# Tuning a two-helix minibinder against a NUDIX domain protein

The starting design was a 71-residue minibinder with two helices lying against a mostly helical patch of its target, a NUDIX domain-containing protein from Chloroflexota.

Target sequence: MAGKRDFGMGQIVEAVSAGAIILREVEGKLKIALAQHQKSPDDWALPKGHVEPGETIEQTARREVYEETGLSNIQLIKYLGLVTRQSVRDTGVIQLKKIHYYLAYSPIGHSEELPTDAKFKGVAWFTPEEILALVPHKEDLTFLKEQLEPLFS

Starting binder: SEESEEEEEREERRLDRALRRFKRLLFKLIAAEQSGAPEEEVRRLYRLEMRARARAKMRIRRYEEARRRRR

Predicted complex (target, then binder):
């Protein structure tokens, strides 16, 4: 849940999210899942979403992965770390987003791979290098470079 | 077919080259930003990376299309 504090002329809105970088071996190559947004066929994202009341970060990651990709029974390998994004709205409000990522594995044939979240229409699998080109946010790219270096050639 | 296999292989090679160039430019841009390089150099790298990224994305699409046609 996002926290709000009023510091005079500026306000900071904080949101905490969790998601996963999900691995799968496809035709002898290691690939990573990206969720496809419903409104734009070229708009891909790592699956993630807001922590809900009463959830742990791990529970959030599993739920958001399922909702956005339809992947169930993912095997969490380890916690990777935190990505922080900051933006300023036209109103002057500062948005601070904190995104926790796990590394996970999803074997072929264990999931329907159909999102239940209406904002998404599917999941697809890309090589590590491909996801560098498809993921739009620089903070995610820096994180991917730092955390997944052994997967890049 | 042999023709569709050759098309897929050509598109895979083109994709591999585009991704290597894009990755090199992206990592140069990240390093320049982290080291506090002059803004003009960062902007130049950003423009190069942006063009390489667009080409890599186009090659991803063409490779996936060639793979679907082979199936």

The binder's first helix laid Leu19, Phe22, Leu26, Phe27 and Ile30 along a target surface that included Glu129, Glu130, Leu132, Ala133 and Lys145. From its second helix, Arg53 hydrogen-bonded to the target backbone, while Lys57 and Ile60 packed nearby. Salt bridges dotted the edges.

All structures and outcomes here were computed, and none was confirmed by experiment. Each design was compared with the template, meaning the best design up to that point.

## 1. Glycine in place of Ile60

In simulations, glycine in place of the binder's Ile60 made binding far less favorable. Isoleucine had packed against the target's Phe126, Glu130 and Leu134, whereas the variant could not be placed reliably. Glycine has no side chain to cover that patch and tends to destabilize helices, so either effect may have contributed.

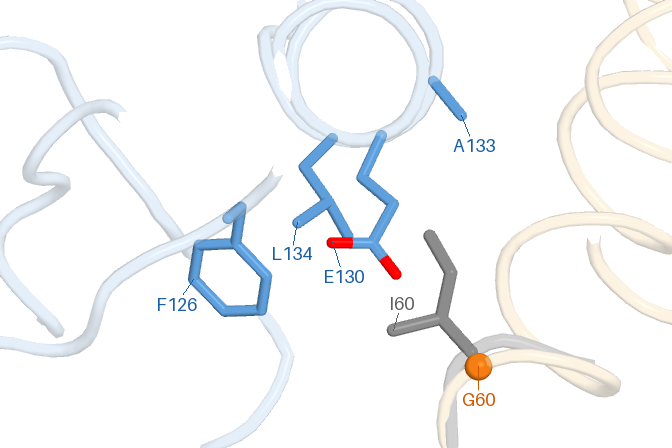
Glycine in place of Ile60, overlaid on the earlier pose near the target's Phe126, Glu130 and Leu134, with the old side chain gray, the new residue orange and target residues blue. Throughout, dashed lines are the polar contacts of just the one model drawn; the discussion ignores those that don't recur across predictions.

## 2. Changes at 19, 27, 60 and 71

Phenylalanine in place of Leu19, tyrosine in place of Phe27, leucine in place of Ile60 and glutamine in place of Arg71 were predicted to reduce affinity sharply. No dependable pose emerged. The first three positions had all packed on the target, so even these conservative swaps may together have spoiled the fit.

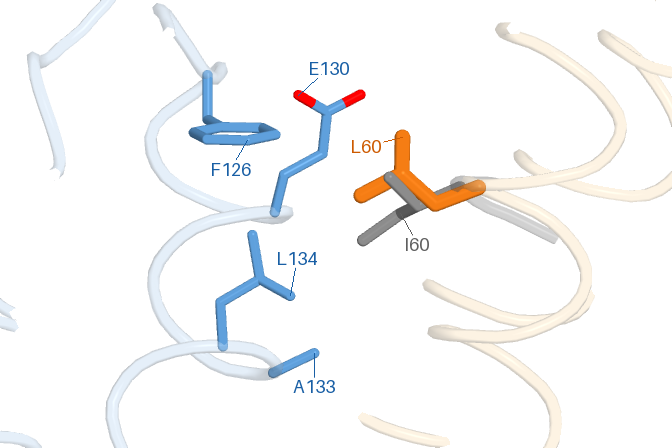
Leucine in place of Ile60, with the target's Phe126, Glu130, Ala133 and Leu134.

## 3. Arginine in place of Lys57

With arginine in place of Lys57, predicted binding was essentially unchanged. Lysine had packed on the target's Ala133. Arginine added packing on Leu134 and hydrogen bonds to the target backbone at Asp42, Ala133 and Leu134. The extra contacts brought no clear benefit, and the template stayed.

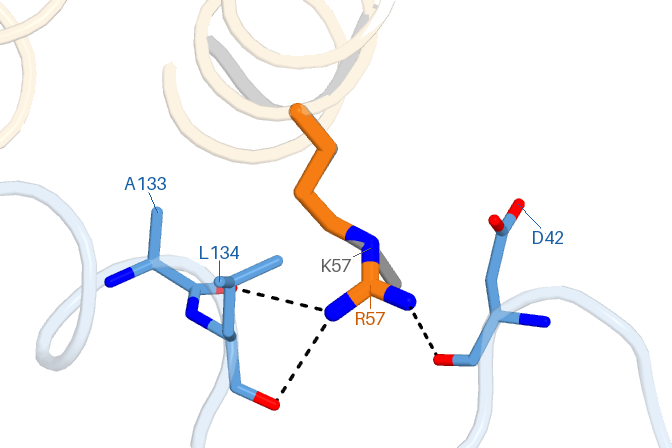
Arginine in place of Lys57, with the target's Asp42, Ala133 and Leu134.

## 4. Aspartate in place of Ala31

For aspartate in place of Ala31, the model expected binding to rise. Alanine had made no lasting contact, but aspartate formed a salt bridge with the target's Lys145, a likely source of the gain. The binder's Ile30 also picked up packing on the target's Thr142, and binder Lys23 moved its backbone hydrogen bond from the target's Ser153 to Phe152. This became the template.

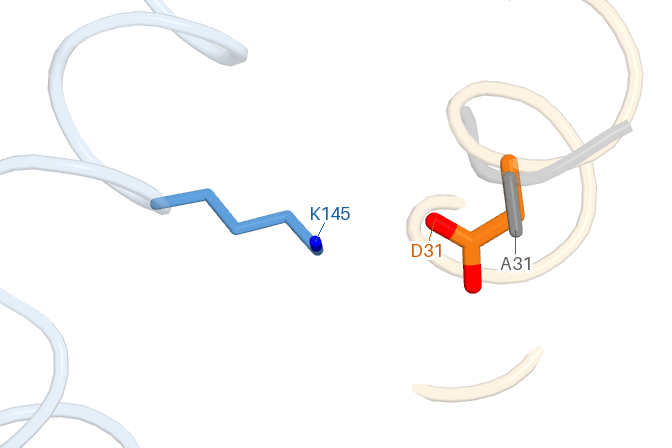
Aspartate in place of Ala31, with the target's Lys145.

## 5. Changes at 23, 53, 61 and 71

With leucine in place of Lys23, threonine in place of Arg53, lysine in place of Arg61 and histidine in place of Arg71, the design looked like a far worse binder in the model. It adopted another pose, with Leu23 against the target's Ile21 and Phe152. Gone were Arg53's backbone hydrogen bonds and Arg61's salt bridge to the target's Asp42, which may have helped hold the original orientation.

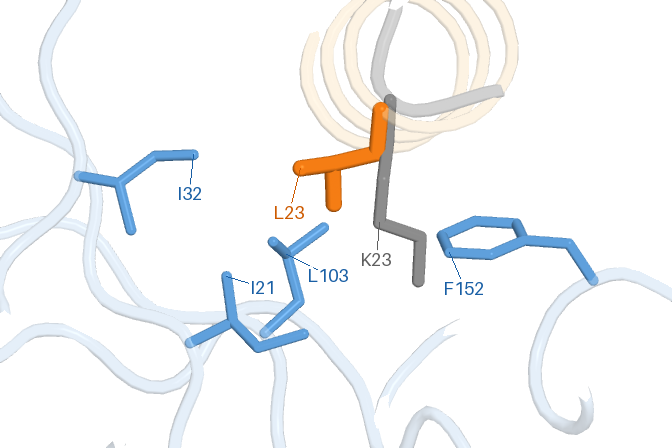
Leucine in place of Lys23, with the old binder overlaid on the new pose near the target's Ile21 and Phe152.

## 6. Changes at 22, 23, 50 and 57

Histidine in place of Phe22, threonine in place of Lys23, arginine in place of Met50 and arginine in place of Lys57 together gave more favorable simulated binding. His22 kept the packing on the target's Leu132 and Ala133, Thr23 kept Leu132 but lost the hydrogen bond to target Phe152, and Arg50 made no steady contact.

Arg57 again bonded to the target backbone, Arg53 gained a backbone bond to the target's Leu132, and Arg61 lost its salt bridge. Arg57 alone had been neutral in design 3, so no single change could take the credit. All four were carried into the new template.

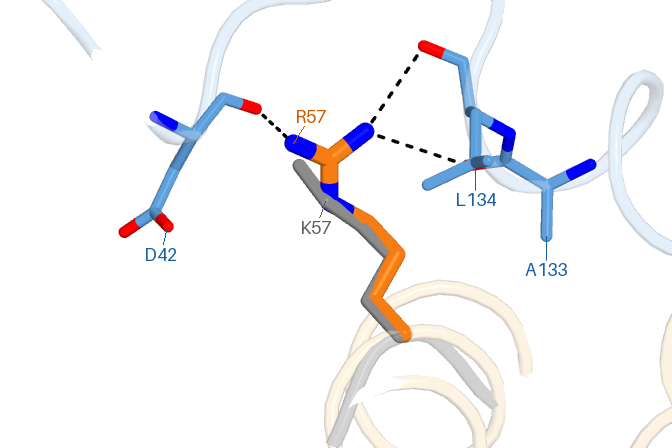
Arginine in place of Lys57, beside the target's Asp42, Ala133 and Leu134.

## 7. Leucine in place of Arg53

Leucine in place of Arg53 was predicted to reduce affinity. It still packed on the target's Ala133 but could not make arginine's hydrogen bonds to the target backbone at Leu132, Ala133 and Val135. The binder's neighboring Arg57 also lost several contacts. A purely hydrophobic side chain seemed a poor match for this exposed backbone.

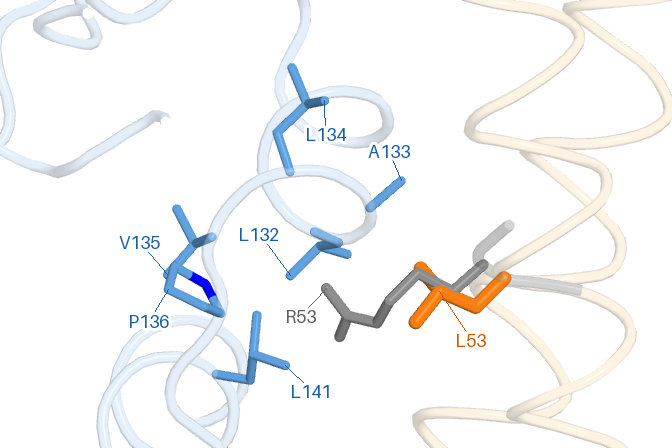
Leucine in place of Arg53, with the target's Leu132, Ala133 and Val135.

## 8. Changes at 22, 23, 26 and 60

With leucine in place of His22, lysine in place of Thr23, methionine in place of Leu26 and methionine in place of Ile60, modelled binding was impaired. Both methionines kept their predecessors' partners, and Lys23 regained the target's Phe152. However, Leu22 lost the target's Leu132, Arg57 lost a backbone bond, and Arg67 lost its salt bridge to target Glu27. The individual effects could not be separated.

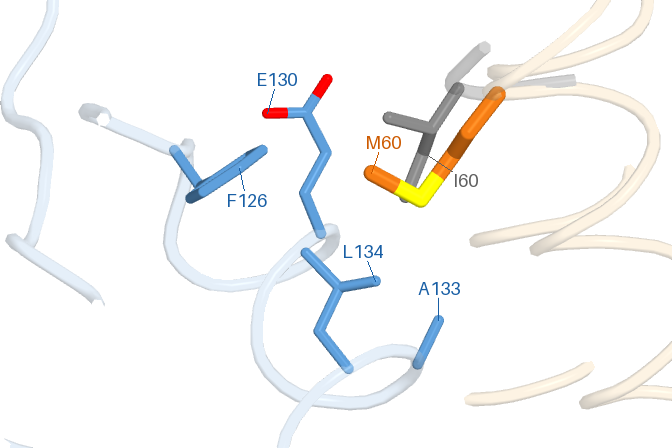
Methionine in place of Ile60, with the target's Phe126, Glu130 and Leu134.

## 9. Changes at 27, 30, 57 and 61

For tyrosine in place of Phe27, tyrosine in place of Ile30, histidine in place of Arg57 and isoleucine in place of Arg61, the model expected binding to fall steeply. Tyr30 gained a hydrogen bond to the target's Glu146, and Ile61 packed on its Asp42 and Trp44. But Tyr27 lost the target's Leu132 and Phe152, His57 bonded only to the Asp42 backbone, and the binder's Glu12 and Asp31 lost their salt bridges. The losses apparently outweighed the gains.

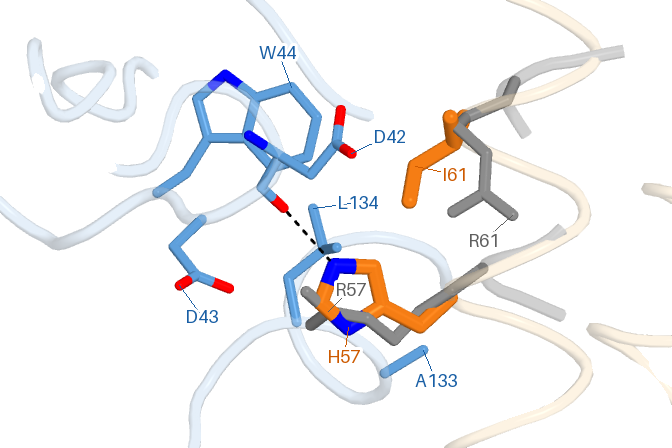
Histidine in place of Arg57 and isoleucine in place of Arg61, with the target's Asp42, Trp44 and Leu134.

## 10. Changes at 33, 53, 57 and 61

Glutamine in place of Glu33, valine in place of Arg53, tyrosine in place of Arg57 and leucine in place of Arg61 gave what looked like a far weaker binder in prediction. Its position was uncertain. The changes removed both backbone-bonding arginines and the charge that had paired with the target's Lys138, plausibly too much polar anchoring to lose at once.

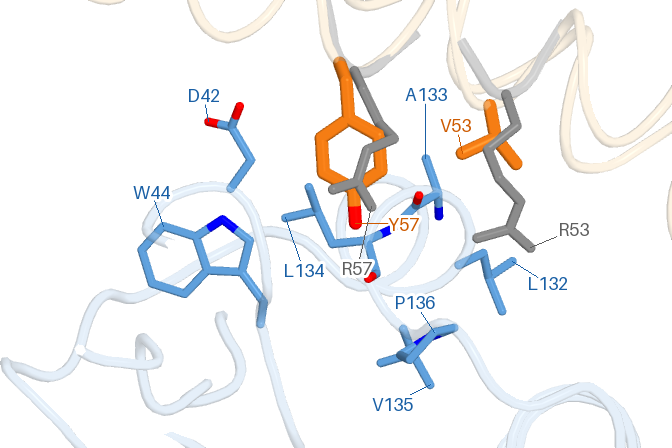
Tyrosine in place of Arg57 and valine in place of Arg53, overlaid on the earlier pose near the target's Asp42, Ala133 and Leu134.

## 11. Changes at 22, 27, 57 and 60

In simulations, phenylalanine in place of His22, aspartate in place of Phe27, asparagine in place of Arg57 and lysine in place of Ile60 made binding far less favorable. The model found no convincing arrangement. Charges at 27 and 60, where hydrophobic side chains had covered the target's Leu132 and Phe126 respectively, were reasonable suspects, as was the shorter reach at 57.

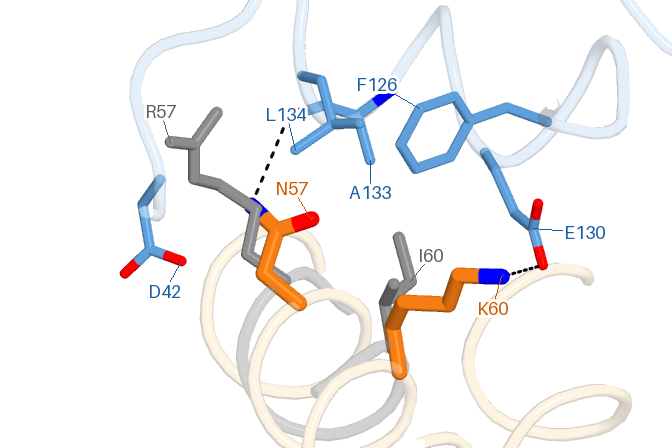
Lysine in place of Ile60 and asparagine in place of Arg57, with the target's Asp42, Phe126 and Leu134.

## 12. Changes at 27, 30, 53 and 59

Isoleucine in place of Phe27, valine in place of Ile30, leucine in place of Arg53 and tyrosine in place of Arg59 were predicted to cut affinity greatly. The pose was again unreliable. Leu53 had already been unfavorable alone, and shrinking two side chains that packed on the target's Lys145 may have compounded that.

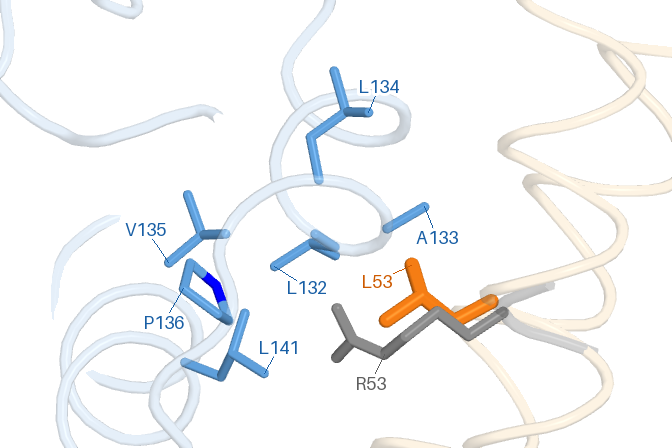
Leucine in place of Arg53, overlaid on the earlier pose near the target's Leu132, Ala133 and Val135.

## 13. Histidine in place of Leu19

With histidine in place of Leu19, predicted binding was severely impaired. Histidine still packed on the target's Glu129 and Glu130 and even added a backbone hydrogen bond to Glu129. Elsewhere, Arg53 lost its bond to the target's Leu132 and Ile60 lost target Phe126. These modest shifts did not explain so large a drop, though a rigid, polar ring may fit here less well than leucine.

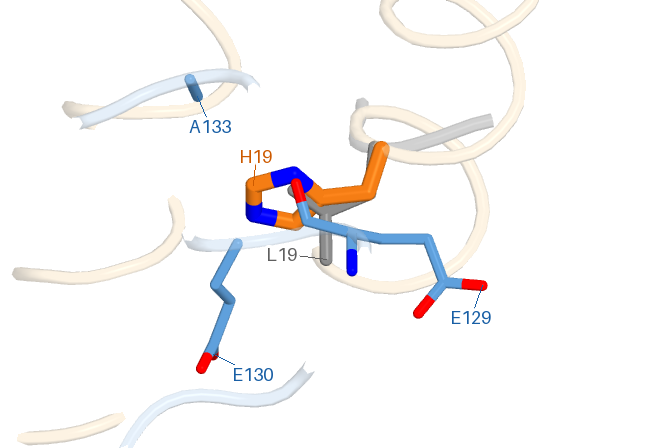
Histidine in place of Leu19, with the target's Glu129, Glu130 and Ala133.

## 14. Alanine in place of Ile30

For alanine in place of Ile30, the model expected a large fall in binding. Isoleucine had packed on the target's Thr142 and Lys145, while alanine only grazed Lys145. The binder's Thr23, Leu26 and Phe27 each lost a packing partner too, suggesting that bulk at 30 helped seat the first helix. Arg61 regained its salt bridge, which did not compensate.

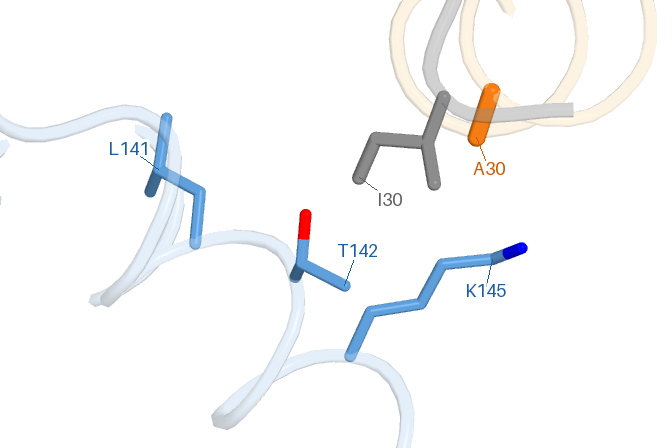
Alanine in place of Ile30, with the target's Leu141, Thr142 and Lys145.

## 15. Changes at 19, 33, 53 and 67

With arginine in place of Leu19, phenylalanine in place of Glu33, lysine in place of Arg53 and histidine in place of Arg67, the modelled design looked like a much poorer binder. It moved to another pose, where Arg19 paired with the target's Glu149, Phe33 packed on target residues 75 to 77, and Lys53 bonded to the target's Gln147 but sat near its like-charged Lys78. Losing Leu19's packing and two salt bridges may have dislodged it.

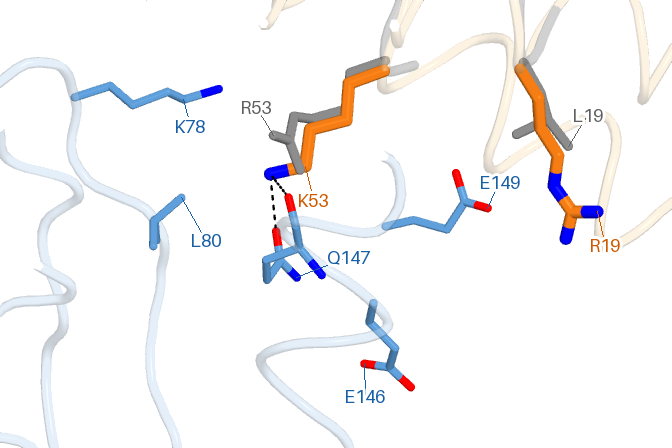
Lysine in place of Arg53 and arginine in place of Leu19, with the old binder overlaid on the new pose near the target's Lys78, Gln147 and Glu149.

## 16. Changes at 26, 57, 64 and 67

Methionine in place of Leu26, glutamine in place of Arg57, tyrosine in place of Glu64 and methionine in place of Arg67 bound far less favorably in simulations. Met26 kept its packing, and Tyr64 added contacts with the target's Lys31, Phe126 and Glu130. Yet Gln57 retained only the backbone bond to the target's Ala133, and Met67 could not pair with target Glu27. Losing the two arginines may have cost more than tyrosine supplied.

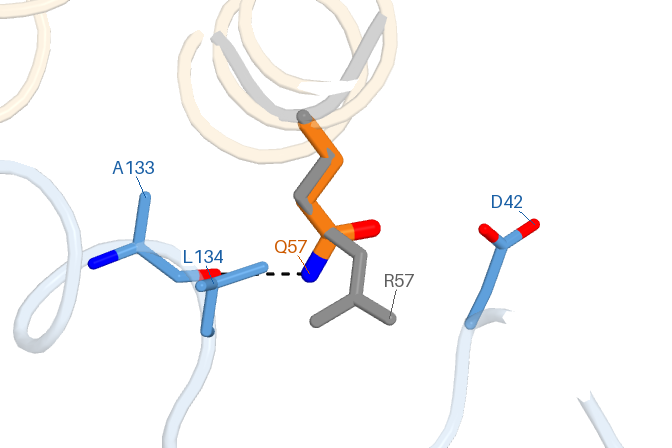
Glutamine in place of Arg57, with the target's Asp42, Ala133 and Leu134.

## 17. Lysine in place of Arg53

Lysine in place of Arg53 was predicted to roughly preserve affinity, and the template stayed. Like leucine in design 7, it packed on the target's Ala133 without arginine's backbone bonds, so those bonds appeared dispensable. Lysine, however, kept the positive charge and left Arg57's contacts intact, which may explain the difference. Ile60 lost the target's Phe126 without evident cost.

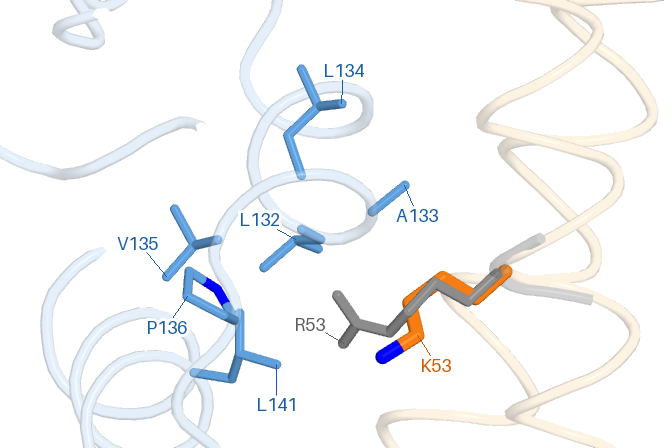
Lysine in place of Arg53, with the target's Leu132, Ala133 and Val135.

## 18. Asparagine in place of Leu15

With asparagine in place of Leu15, computed binding was about the same. Both side chains only brushed the target's Glu130, so there was probably little to gain or lose at this edge. The change was not kept.

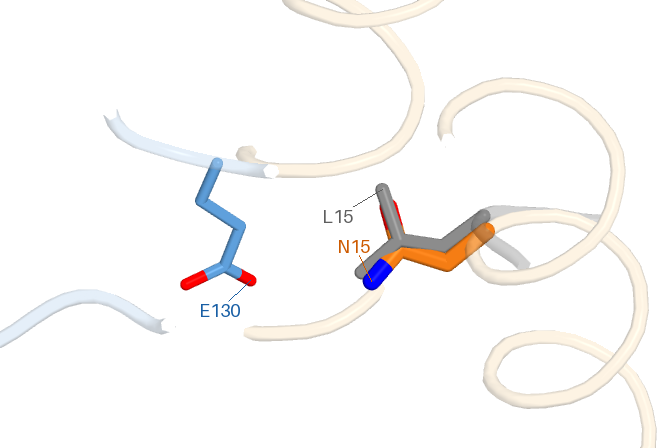
Asparagine in place of Leu15, with the target's Glu130.

## 19. Threonine in place of Ile60

For threonine in place of Ile60, the model expected binding to drop sharply. Threonine lost the packing on the target's Phe126 and Leu134 and scarcely reached its Glu130, while the binder's Arg67 lost its salt bridge. Threonine is branched like isoleucine but smaller and polar, so, together with design 1, this suggested a need for hydrophobic bulk.

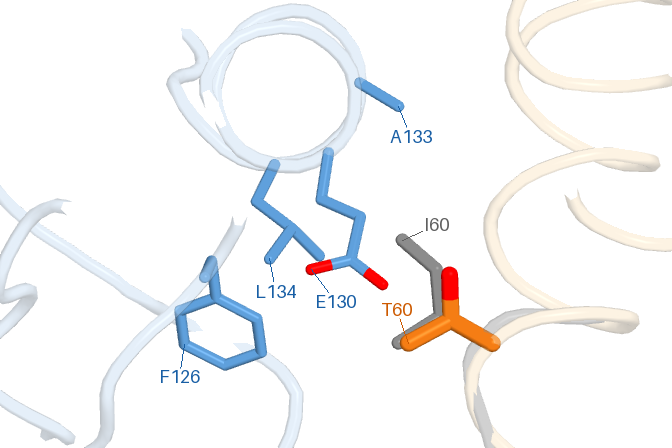
Threonine in place of Ile60, with the target's Phe126, Glu130 and Leu134.

## The best design and what the target wants

Design 6 was the best overall, with a confidently modelled interface and better predicted binding than the start. It carried His22, Thr23, Asp31, Arg50 and Arg57.

Final binder: SEESEEEEEREERRLDRALRRHTRLLFKLIDAEQSGAPEEEVRRLYRLERRARARARMRIRRYEEARRRRR

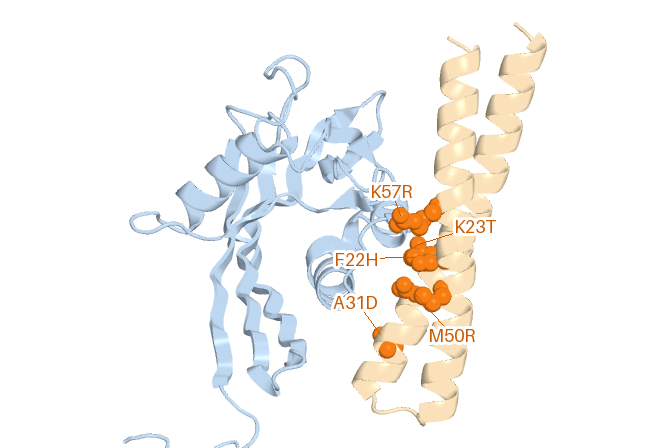
The final complex, with the target pale blue, the binder pale orange and the side chains that differ from the start as orange spheres.

The predictions favored hydrophobic side chains at three binder positions: Leu19 against the target's Glu129 and Glu130, Ile30 against its Thr142 and Lys145, and Ile60 against its Phe126 and Leu134. Leu26 and Phe27 covered the target's Leu132 and also seemed worth keeping, although they were only changed in groups.

Around that packing, the predictions favored aspartate at binder position 31, opposite the target's Lys145, and a long, positive side chain at 53, either arginine or lysine. Arginine at 57 reached the target backbone well but was no better than lysine when tested alone. Binder position 15 tolerated a polar replacement.

The changes the predictions argued against were smaller side chains at 30 or 60, histidine at 19, leucine at 53, and replacing several established packing or charged contacts at once, even when new contacts appeared in exchange.